# Fitting a Nanobody to a CheW-like Domain

The surface this binder covers is mixed. Much of it is nonpolar and some is charged, with short helical stretches, strands and exposed loops. It belongs to a CheW-like domain-containing protein from Myxococcia, and the binder is a nanobody, which reaches its target mainly through three loops: CDR1, CDR2 and CDR3. Both the structures and the verdicts on binding here are computed predictions, and nothing has been measured.

Target sequence: MTDSGSSEARPEDRVLIFRLGGGRFGIRLTEVGEVLRLDQPPVAVPGSPAWLAGILNHHGRVVPVLRLDGVLGVAPSTGEQAIHIDLAGEPAALLVDGVDCLECVRPEGPNSQGRQRAWHGDRLLELLTVHELLRAAGV

Starting binder sequence: QVQLVESGGALVQPGGSLRLSCAASGFSLSHAGTRWYRQAPGKEREWVAGMPASGSSTSYEDSVKGRFTISRDDARNTVYLQMNSLKPEDTAVYYCNVWDSGEYWGQGTQVTVSS

Co-folded model of the target and the binder:
């Protein structure tokens, strides 16, 4: 978090806005490490599950890169950036089309299916959680 | 076990309309991302339309935007693809694709647009 403004948003109300498959989504900032620009596609792993885009080397560590487009039902994504996250104590990265900004959002609460949502201006965004990411990866 | 069954494919004239259905069993579509794909003869399977589990946002491949609409009926556990203003280029086998705890595909339904 590098926002130096005069007011402080509550940590749970700050999200990183990212683009994937023509959609916009949020992930709570408390779950995000850093944003990585990819010089090359993640290294494919033969025989890996569809949710694994590949692996990358980040500061000498092998990090799995997760593909979210199918989980979210959006257009297939080629992804040029990755969001580094802590997935239950293990490093991972989310393949995304791009990152827009850090924003303060106003939580709307879950919909009838329990999915978290929040307002960014007059637009309603879906929020991704670590729990949903683990479920998508078959954990 | 998860099963997906597409239906509604037919032979239609250009400019006509069809509604495809994909009935799901073994899980609830309200908790899954859904997509439609199509595969024309001699071509690779391509994404056509998609909808997240929330149903709050739909997306479309450029060539079908404005003509095709994806929708879902949670009570019937079925996702639909309404296809209007059909063109010969839309001729293909159409597949539904669902993401839950894994990725699942139906067996497809044939759509043929011919004068």
């Amino acid at each position: 978090m590098t926002d130096s403004g005069s007011s402080e948003a509550r940590p749970e109300d700050r999200v990183l806005i990212f683009r994937l498959g023509g959609g916009r989504f949020g992930i709570r900032l408390t779950e995000v490490g850093e944003v990585l620009r990819l010089d090359q596609p993640p290294v494919a792993v033969p025989g890996s599950p569809a949710w694994l885009a590949g692996i990358l080397n980040h500061h000498g560590r092998v990090v799995p890169v997760l593909r979210l487009d199918g989980v979210l039902g959006v257009a297939p994504s080629t992804g040029e950036q990755a969001i580094h996250i802590d997935l239950a104590g293990e490093p991972a990265a989310l393949l995304v089309d791009g990152v827009d900004c850090l924003e303060c959002v106003r939580p709307e609460g879950p919909n009838s299916q329990g999915r978290q949502r929040a307002w960014h201006g007059d637009r309603l965004l879906e929020l991704l959680t670590v729990h949903e990411l683990l479920r998508a990866a078959g954990v | 076990q998860v099963q997906l069954v597409e239906s509604g494919g037919a032979l239609v004239q250009p400019g006509g309309s069809l509604r495809l259905s994909c009935a799901a069993s073994g899980f609830s579509l309200s908790h899954a991302g859904t997509r439609w794909y199509r595969q024309a003869p001699g071509k690779e399977r391509e994404w056509v339309a998609g909808m997240p589990a929330s149903g709050s946002s739909t997306s479309y491949e450029d060539s079908v935007k404005g003509r095709f609409t994806i929708s879902r009926d949670d009570a019937r556990n079925t996702v639909y693809l309404q296809m209007n203003s059909l063109k010969p280029e839309d001729t293909a086998v159409y597949y539904c694709n669902v993401w839950d705890s894994g990725e699942y595909w139906g067996q497809g339904t044939q759509v043929t647009v011919s004068s």

Numbering simply counts along each chain, not by an antibody scheme. On the target, Ala50, Trp51, Val71, Leu72 and Ala136 offer nonpolar contact, Arg67 and Arg115 are positive, and Asp69 and Glu126 are negative. The starting binder has no modelled placement that can be trusted, so what its residues touch is unknown. Each trial swaps residues in the best design so far.

## G33T/M51R/P52Y

Gly33 lies in CDR1, Met51 and Pro52 in CDR2. Their contacts at the outset are unknown. The trial gives position 33 a small branched side chain, position 51 a positive charge and position 52 an aromatic ring.

Is G33T/M51R/P52Y favourable or unfavourable for predicted binding?

Unfavourable, by the prediction, so the starting design stands. The variant has no reliable placement either, so no contact explains the result.

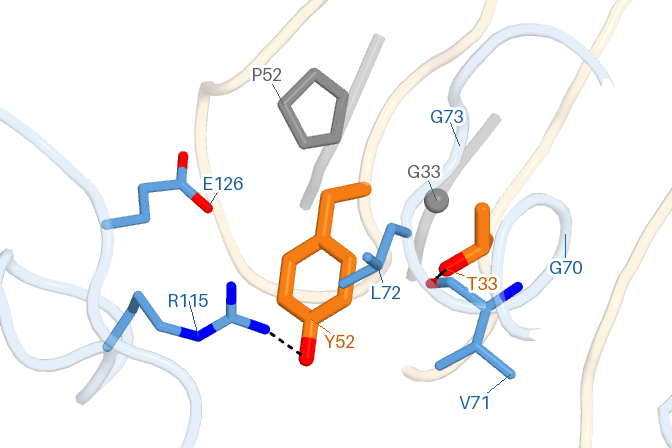
Close-up of P52Y and G33T near target residues Val71, Leu72, Arg115 and Glu126, with the old side chain gray, the new one orange and the target's residues blue. Each close-up shows one of several predicted models, with close polar atoms joined by dashes; a bond that most other predictions lack is treated as absent in the text.

## H31Y/G33T/S54R/S59R

Two swaps fall in CDR1 (His31 and Gly33) and two in CDR2 (Ser54 and Ser59). The old contacts are again unknown. Both CDR2 serines, small and polar, become long, positive arginines.

Would the H31Y/G33T/S54R/S59R variant outcompete the best design so far for the target?

Plausibly not; it is predicted to lose, and none of its swaps is kept. With no dependable pose, the cause stays open. One possibility is that the added positive charge is unwelcome near Arg67 and Arg115.

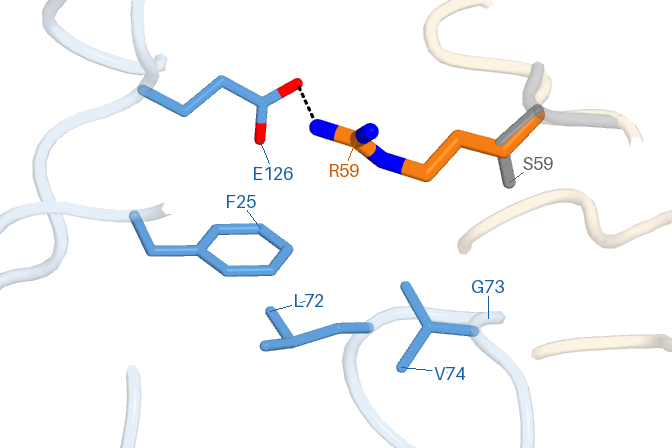
Close-up of S59R, with the old binder laid onto the new pose, near target residues Phe25, Leu72, Val74 and Glu126.

## S28I/P52D/A53I

Here Ser28 in CDR1 becomes a greasy isoleucine, while in CDR2 Pro52 becomes a negative aspartate and Ala53 a larger isoleucine. What the old residues touch is still unknown.

Hypothetically, would S28I/P52D/A53I make this binder worse at binding the target or better?

Neither, as far as the prediction can tell, and the best design so far is unchanged. Yet this variant does settle into a modelled pose. Asp52 pairs backbone to backbone with Leu72, rests against it and forms a salt bridge with Arg115. Ile53 pairs the same way with Val71 and lies against Val71 and Ala137. Ile28 finds no lasting contact. Why these contacts bring no predicted gain is unclear.

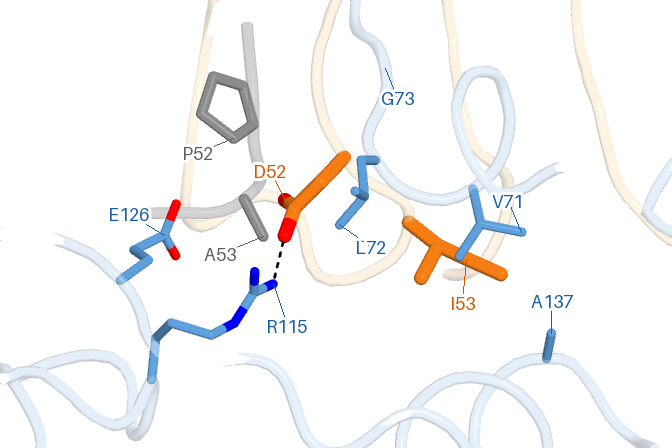
Close-up of P52D and A53I near target residues Val71, Leu72, Arg115 and Ala137.

## S30G/G33E/R35E

All three swaps sit in CDR1. Ser30 loses its side chain, Gly33 gains a negative one, and Arg35 goes from positive to negative. No trusted contacts exist for the old residues.

Can you tell whether predicted binding gets worse or better with S30G/G33E/R35E?

Worse, most likely, and the swaps are dropped. The new residues have no reliable placement. Perhaps two extra negative charges sit badly with Asp69 and Glu126, though no contact confirms it.

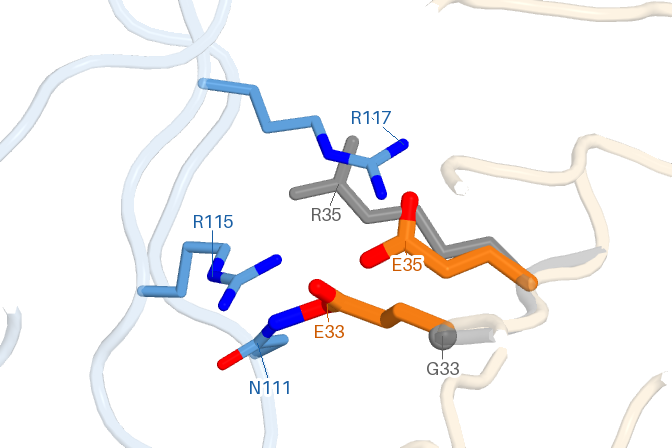
Close-up of R35E and G33E, with the old binder laid onto the new pose, near target residues Asn111, Arg115 and Arg117.

## S30G/P52L

S30G returns, now beside P52L in CDR2, which trades a rigid proline for a flexible, nonpolar leucine. The old contacts remain unknown.

Is predicted binding better after S30G/P52L, or not?

It is not; the model expects it to be worse, and the starting design still stands. Neither new residue has a trustworthy position, so the contacts offer no reason.

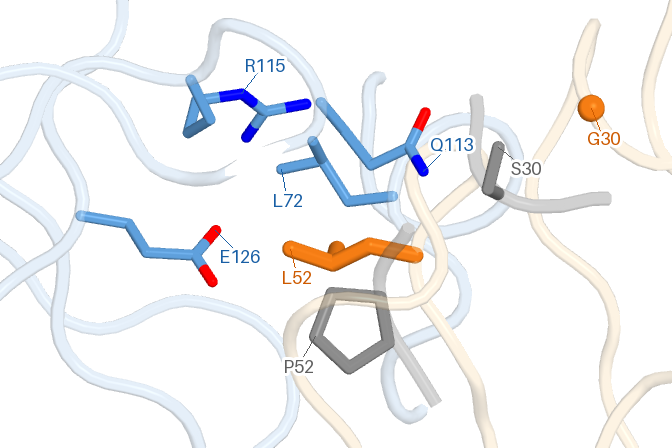
Close-up of P52L and S30G near target residues Leu72, Gln113, Arg115 and Glu126.

## W99F/G102R

Attention moves to CDR3. Trp99 becomes phenylalanine, a smaller aromatic, and Gly102 becomes a long, positive arginine. Contacts before the trial are unknown.

True or false: with W99F/G102R, the binder is predicted to bind the target less well than the best design so far.

False; it is predicted to bind better, and both swaps carry forward. Phe99 now rests against Ala50, Trp51, Gly70 and Val71, while Arg102 only grazes Ala50. A nonpolar ring plausibly suits this mostly nonpolar patch, but the trial cannot separate the two swaps or show why phenylalanine would beat tryptophan.

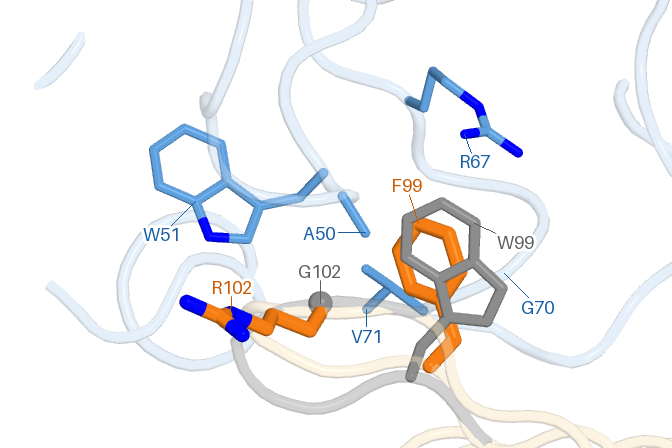
Close-up of W99F and G102R, with the old binder laid onto the new pose, near target residues Ala50, Trp51, Arg67, Gly70 and Val71.

## S59Y

This trial makes a single swap, late in CDR2. Ser59's side chain hydrogen-bonds to the backbone of Gly73. Tyrosine keeps a hydroxyl but adds a large ring.

Is S59Y favourable or unfavourable for predicted binding?

Favourable, the model says, and the swap is kept. Tyr59 lies against Phe25, Val74 and Glu126 and hydrogen-bonds to Glu126. Nearby, the binder's Ser56 now rests on Arg115. The likely reason is that tyrosine offers both nonpolar surface and a polar group, and this spot uses both.

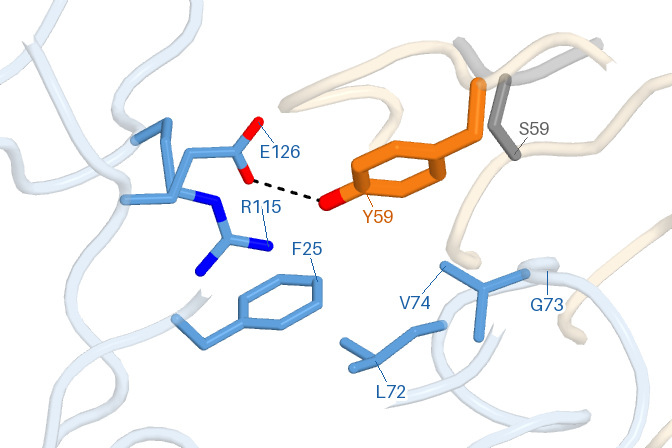
Close-up of S59Y near target residues Phe25, Gly73, Val74 and Glu126.

## G33Y/R35P/S57G

Gly33 lightly touches Gly70 and Val71. Arg35 does much more: it forms a salt bridge with Asp69, lies against Gly73 and hydrogen-bonds to the backbone of Val74, despite sitting near the like-charged Arg67. In CDR2, Ser57 hydrogen-bonds to Glu126.

Would the G33Y/R35P/S57G variant outcompete the best design so far?

Plausibly not; it is predicted to lose by a wide margin, and it is set aside. No dependable pose remains. Proline carries no charge to answer Asp69, which may be part of the loss, but three swaps came together.

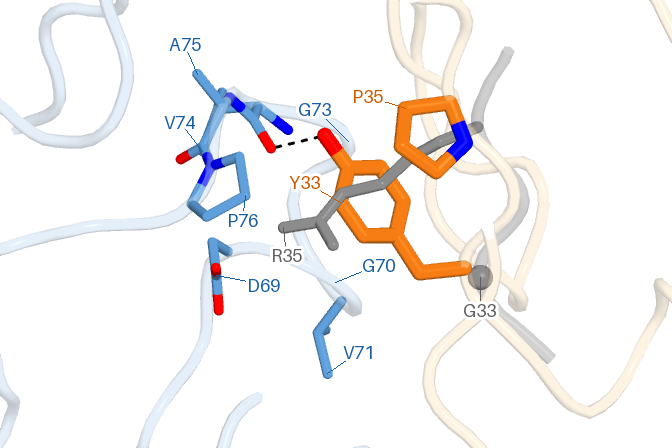
Close-up of G33Y and R35P near target residues Asp69, Gly70, Gly73 and Val74.

## G33I/F99S

Gly33 still brushes Gly70 and Val71. Phe99 lies against Ala50, Trp51, Arg67, Gly70 and Val71. The trial enlarges the first residue and shrinks the second to a small polar serine.

Hypothetically, would G33I/F99S make this binder worse at binding the target or better?

Far worse, by the prediction, so Gly33 and Phe99 stay. Ile33 does gain fuller contact with Gly70 and Val71, but Ser99 holds on to nothing steadily. Ser56 also leaves Arg115, and Ser57 loses its bond to Glu126. The lost aromatic surface at 99 is a plausible cause, though not an isolated one.

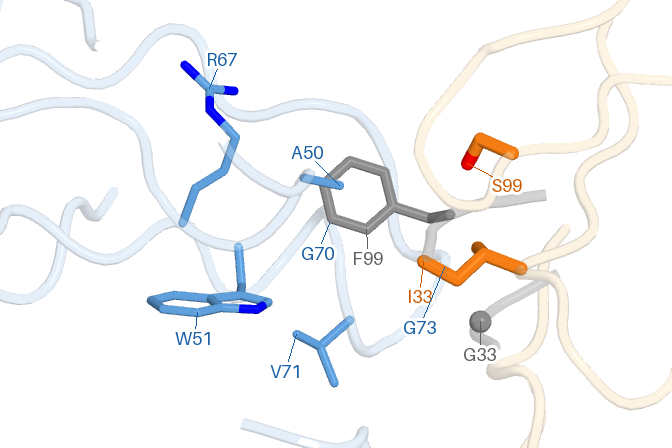
Close-up of F99S and G33I near target residues Ala50, Trp51, Arg67, Gly70 and Val71.

## G33K/S57Y

The same light contact at Gly33 and the same Ser57 bond to Glu126 are at stake. Lysine brings length and positive charge to 33; tyrosine brings a bulky ring to 57.

Can you tell whether predicted binding gets worse or better with G33K/S57Y?

Much worse, most likely, and neither swap is kept. The variant has no trustworthy pose. Both side chains are far larger than those they replace, so crowding is a reasonable guess, but only a guess.

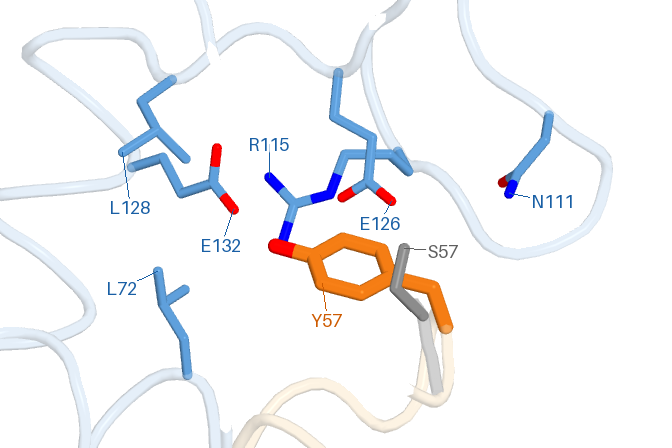
Close-up of S57Y, with the variant laid onto the earlier design's pose, near target residues Leu72, Arg115, Glu126 and Leu128.

## R35Y/S57A

Arg35 still has its salt bridge to Asp69 and its other contacts with Gly73 and Val74, and Ser57 its hydrogen bond to Glu126. Tyrosine removes the charge, and alanine removes the hydroxyl.

Is predicted binding better after R35Y/S57A, or not?

It is not; it is expected to be far worse, and the best design so far holds. The pose can no longer be trusted. Losing the positive charge opposite Asp69 may contribute, as may losing the polar group at 57.

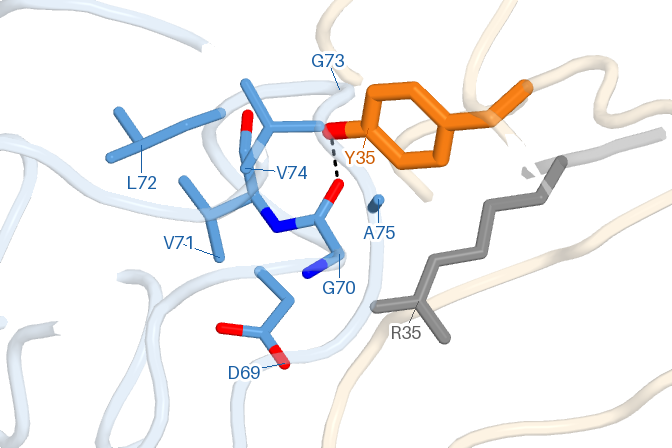
Close-up of R35Y near target residues Asp69, Gly73, Val74 and Ala75.

## S56F/D100G/S101Y

Ser56 in CDR2 touches Arg115, hydrogen-bonds to it, and bonds through its own backbone to Asn111. In CDR3, Asp100 skims Ala50, and Ser101 pairs with Ala50 backbone to backbone.

True or false: with S56F/D100G/S101Y, the binder is predicted to bind less well than the best design so far.

False; better binding is predicted, and all three swaps carry forward. Phe56 turns to Leu72, Glu126 and Leu128. Tyr101 keeps the backbone pairing and adds contact with Pro49, while Gly100 merely grazes Ala50 and Trp51. The two added rings probably help by covering nonpolar surface, but their shares cannot be separated.

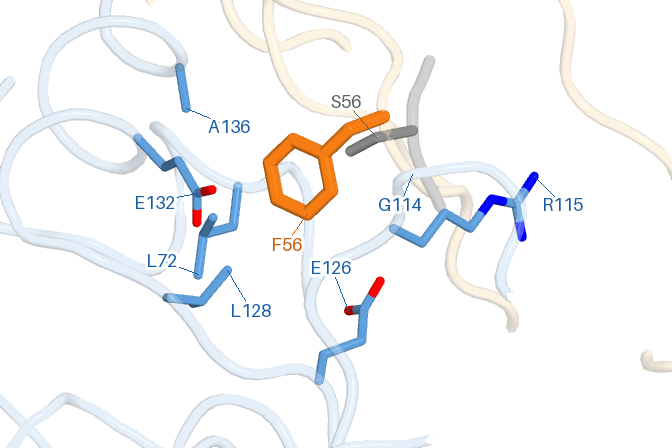
Close-up of S56F near target residues Leu72, Arg115, Glu126 and Leu128.

## P52D/A53V

Pro52 rests on Leu72, and Ala53 just reaches Val71 and Ala136. P52D was tried earlier beside isoleucine at 53; now the partner is the slightly smaller valine, and the surrounding design has changed.

Is P52D/A53V favourable or unfavourable for predicted binding?

Favourable, the model suggests, and both swaps stay. Asp52 pairs with Leu72 through the backbone, still lies against it, and forms a salt bridge with Arg115. Val53 pairs with Val71 likewise and covers Val71, Ala136 and Ala137. Phe56 gains Gly114, and Ser57 a hydrogen bond to Arg115. Opposite charges at 52 and 115 are one likely contributor.

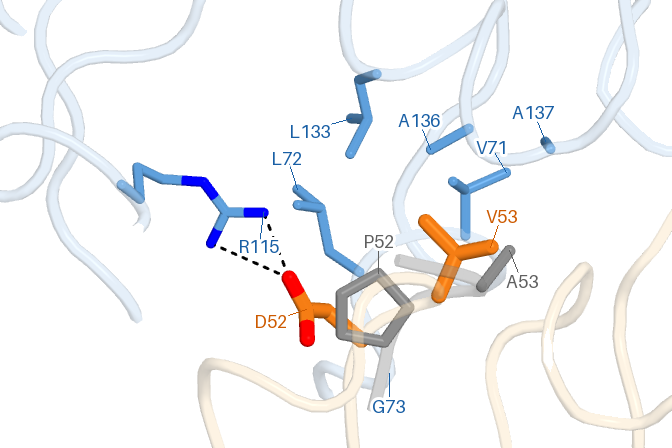
Close-up of A53V and P52D near target residues Val71, Leu72, Arg115, Ala136 and Ala137.

## H31N/T34L/S54T/R102K

Four residues at the edges of the contact change. His31 grazes Ala136, Ala137 and Gly138; Thr34, Gly70 and Gly73; Ser54, Arg115; and Arg102, Gly47, Ser48 and Ala50.

Would the H31N/T34L/S54T/R102K variant outcompete the best design so far?

Plausibly, yes; it is predicted to win, and all four swaps are kept. Asn31 now sits against Ala136. Leu34 skims Gly73, Thr54 skims Leu133 and Ala136, and Lys102 skims Ala50. Tyr59 adds Leu72 and Phe99 regains Arg67, though the framework's Trp47 leaves Pro76. These small shifts do not clearly explain the gain.

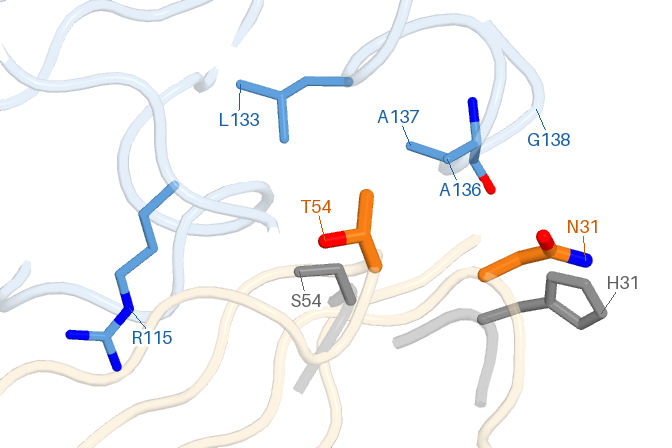
Close-up of H31N and S54T near target residues Arg115, Leu133, Ala136 and Ala137.

## L34W/R35S/T54I

Leu34 and Thr54 make only the light contacts just described. Arg35 keeps its salt bridge with Asp69, touches Gly73 and hydrogen-bonds to the backbones of Asp69 and Val74.

Hypothetically, would L34W/R35S/T54I make this binder worse at binding the target or better?

Far worse, by the prediction, so all three swaps are dropped. No reliable pose survives. Serine is too short and uncharged to replace arginine opposite Asp69, a plausible reason, though its two companions may matter too.

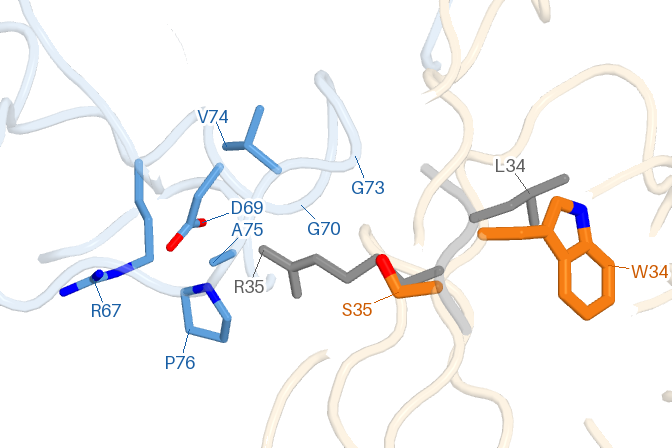
Close-up of R35S and L34W near target residues Arg67, Asp69, Gly73 and Val74.

## What this target wants from a binder

The overall best is therefore the design that carries H31N/T34L/S54T/R102K on top of the earlier kept swaps, and it is predicted to bind far better than the start.

Overall best binder sequence: QVQLVESGGALVQPGGSLRLSCAASGFSLSNAGLRWYRQAPGKEREWVAGMDVTGFSTYYEDSVKGRFTISRDDARNTVYLQMNSLKPEDTAVYYCNVFGYKEYWGQGTQVTVSS

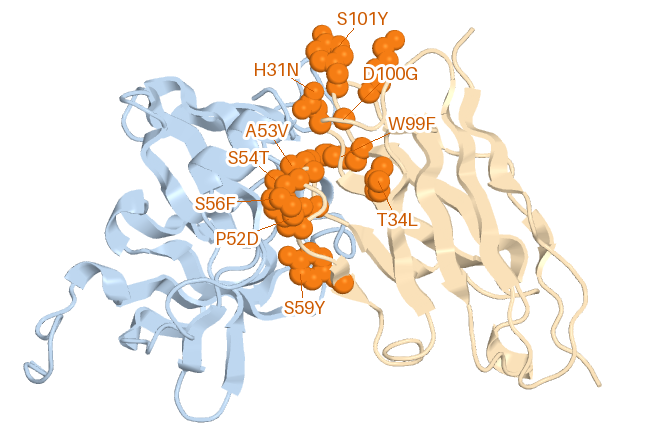
The whole final complex, with the target pale blue, the binder pale orange and the side chains that differ from the start shown as orange spheres.

The predictions favor an aromatic foothold at each end of the interface. Tyrosine at 59 has the clearest support, because it was tested alone; it meets Phe25, Leu72, Val74 and Glu126. Phenylalanine at 99 covers Ala50, Trp51 and Gly70, and the variant with serine there fared far worse. Phenylalanine at 56 and tyrosine at 101 arrived together, so their separate worth is unknown.

Between these, position 35 wants a long, positive side chain to meet Asp69. Every variant that replaced Arg35 is predicted to be worse, though always with other swaps alongside. The same caution applies to Ser57, which bonds to Glu126, and to Gly33, where every larger residue tried came in a losing combination.

In the middle of CDR2, valine at 53 suits the nonpolar surface of Val71, Leu133, Ala136 and Ala137. Aspartate at 52 pairs with Leu72 through the backbone, but its charge is a mixed blessing: in the final model it sits near the like-charged Glu126, and the salt bridge to Arg115 is no longer seen.

So the predictions favor keeping Arg35, Ser57 and Gly33, placing aromatic rings over the nonpolar patches, and avoiding a small polar residue at 99 or an uncharged or negative one at 35.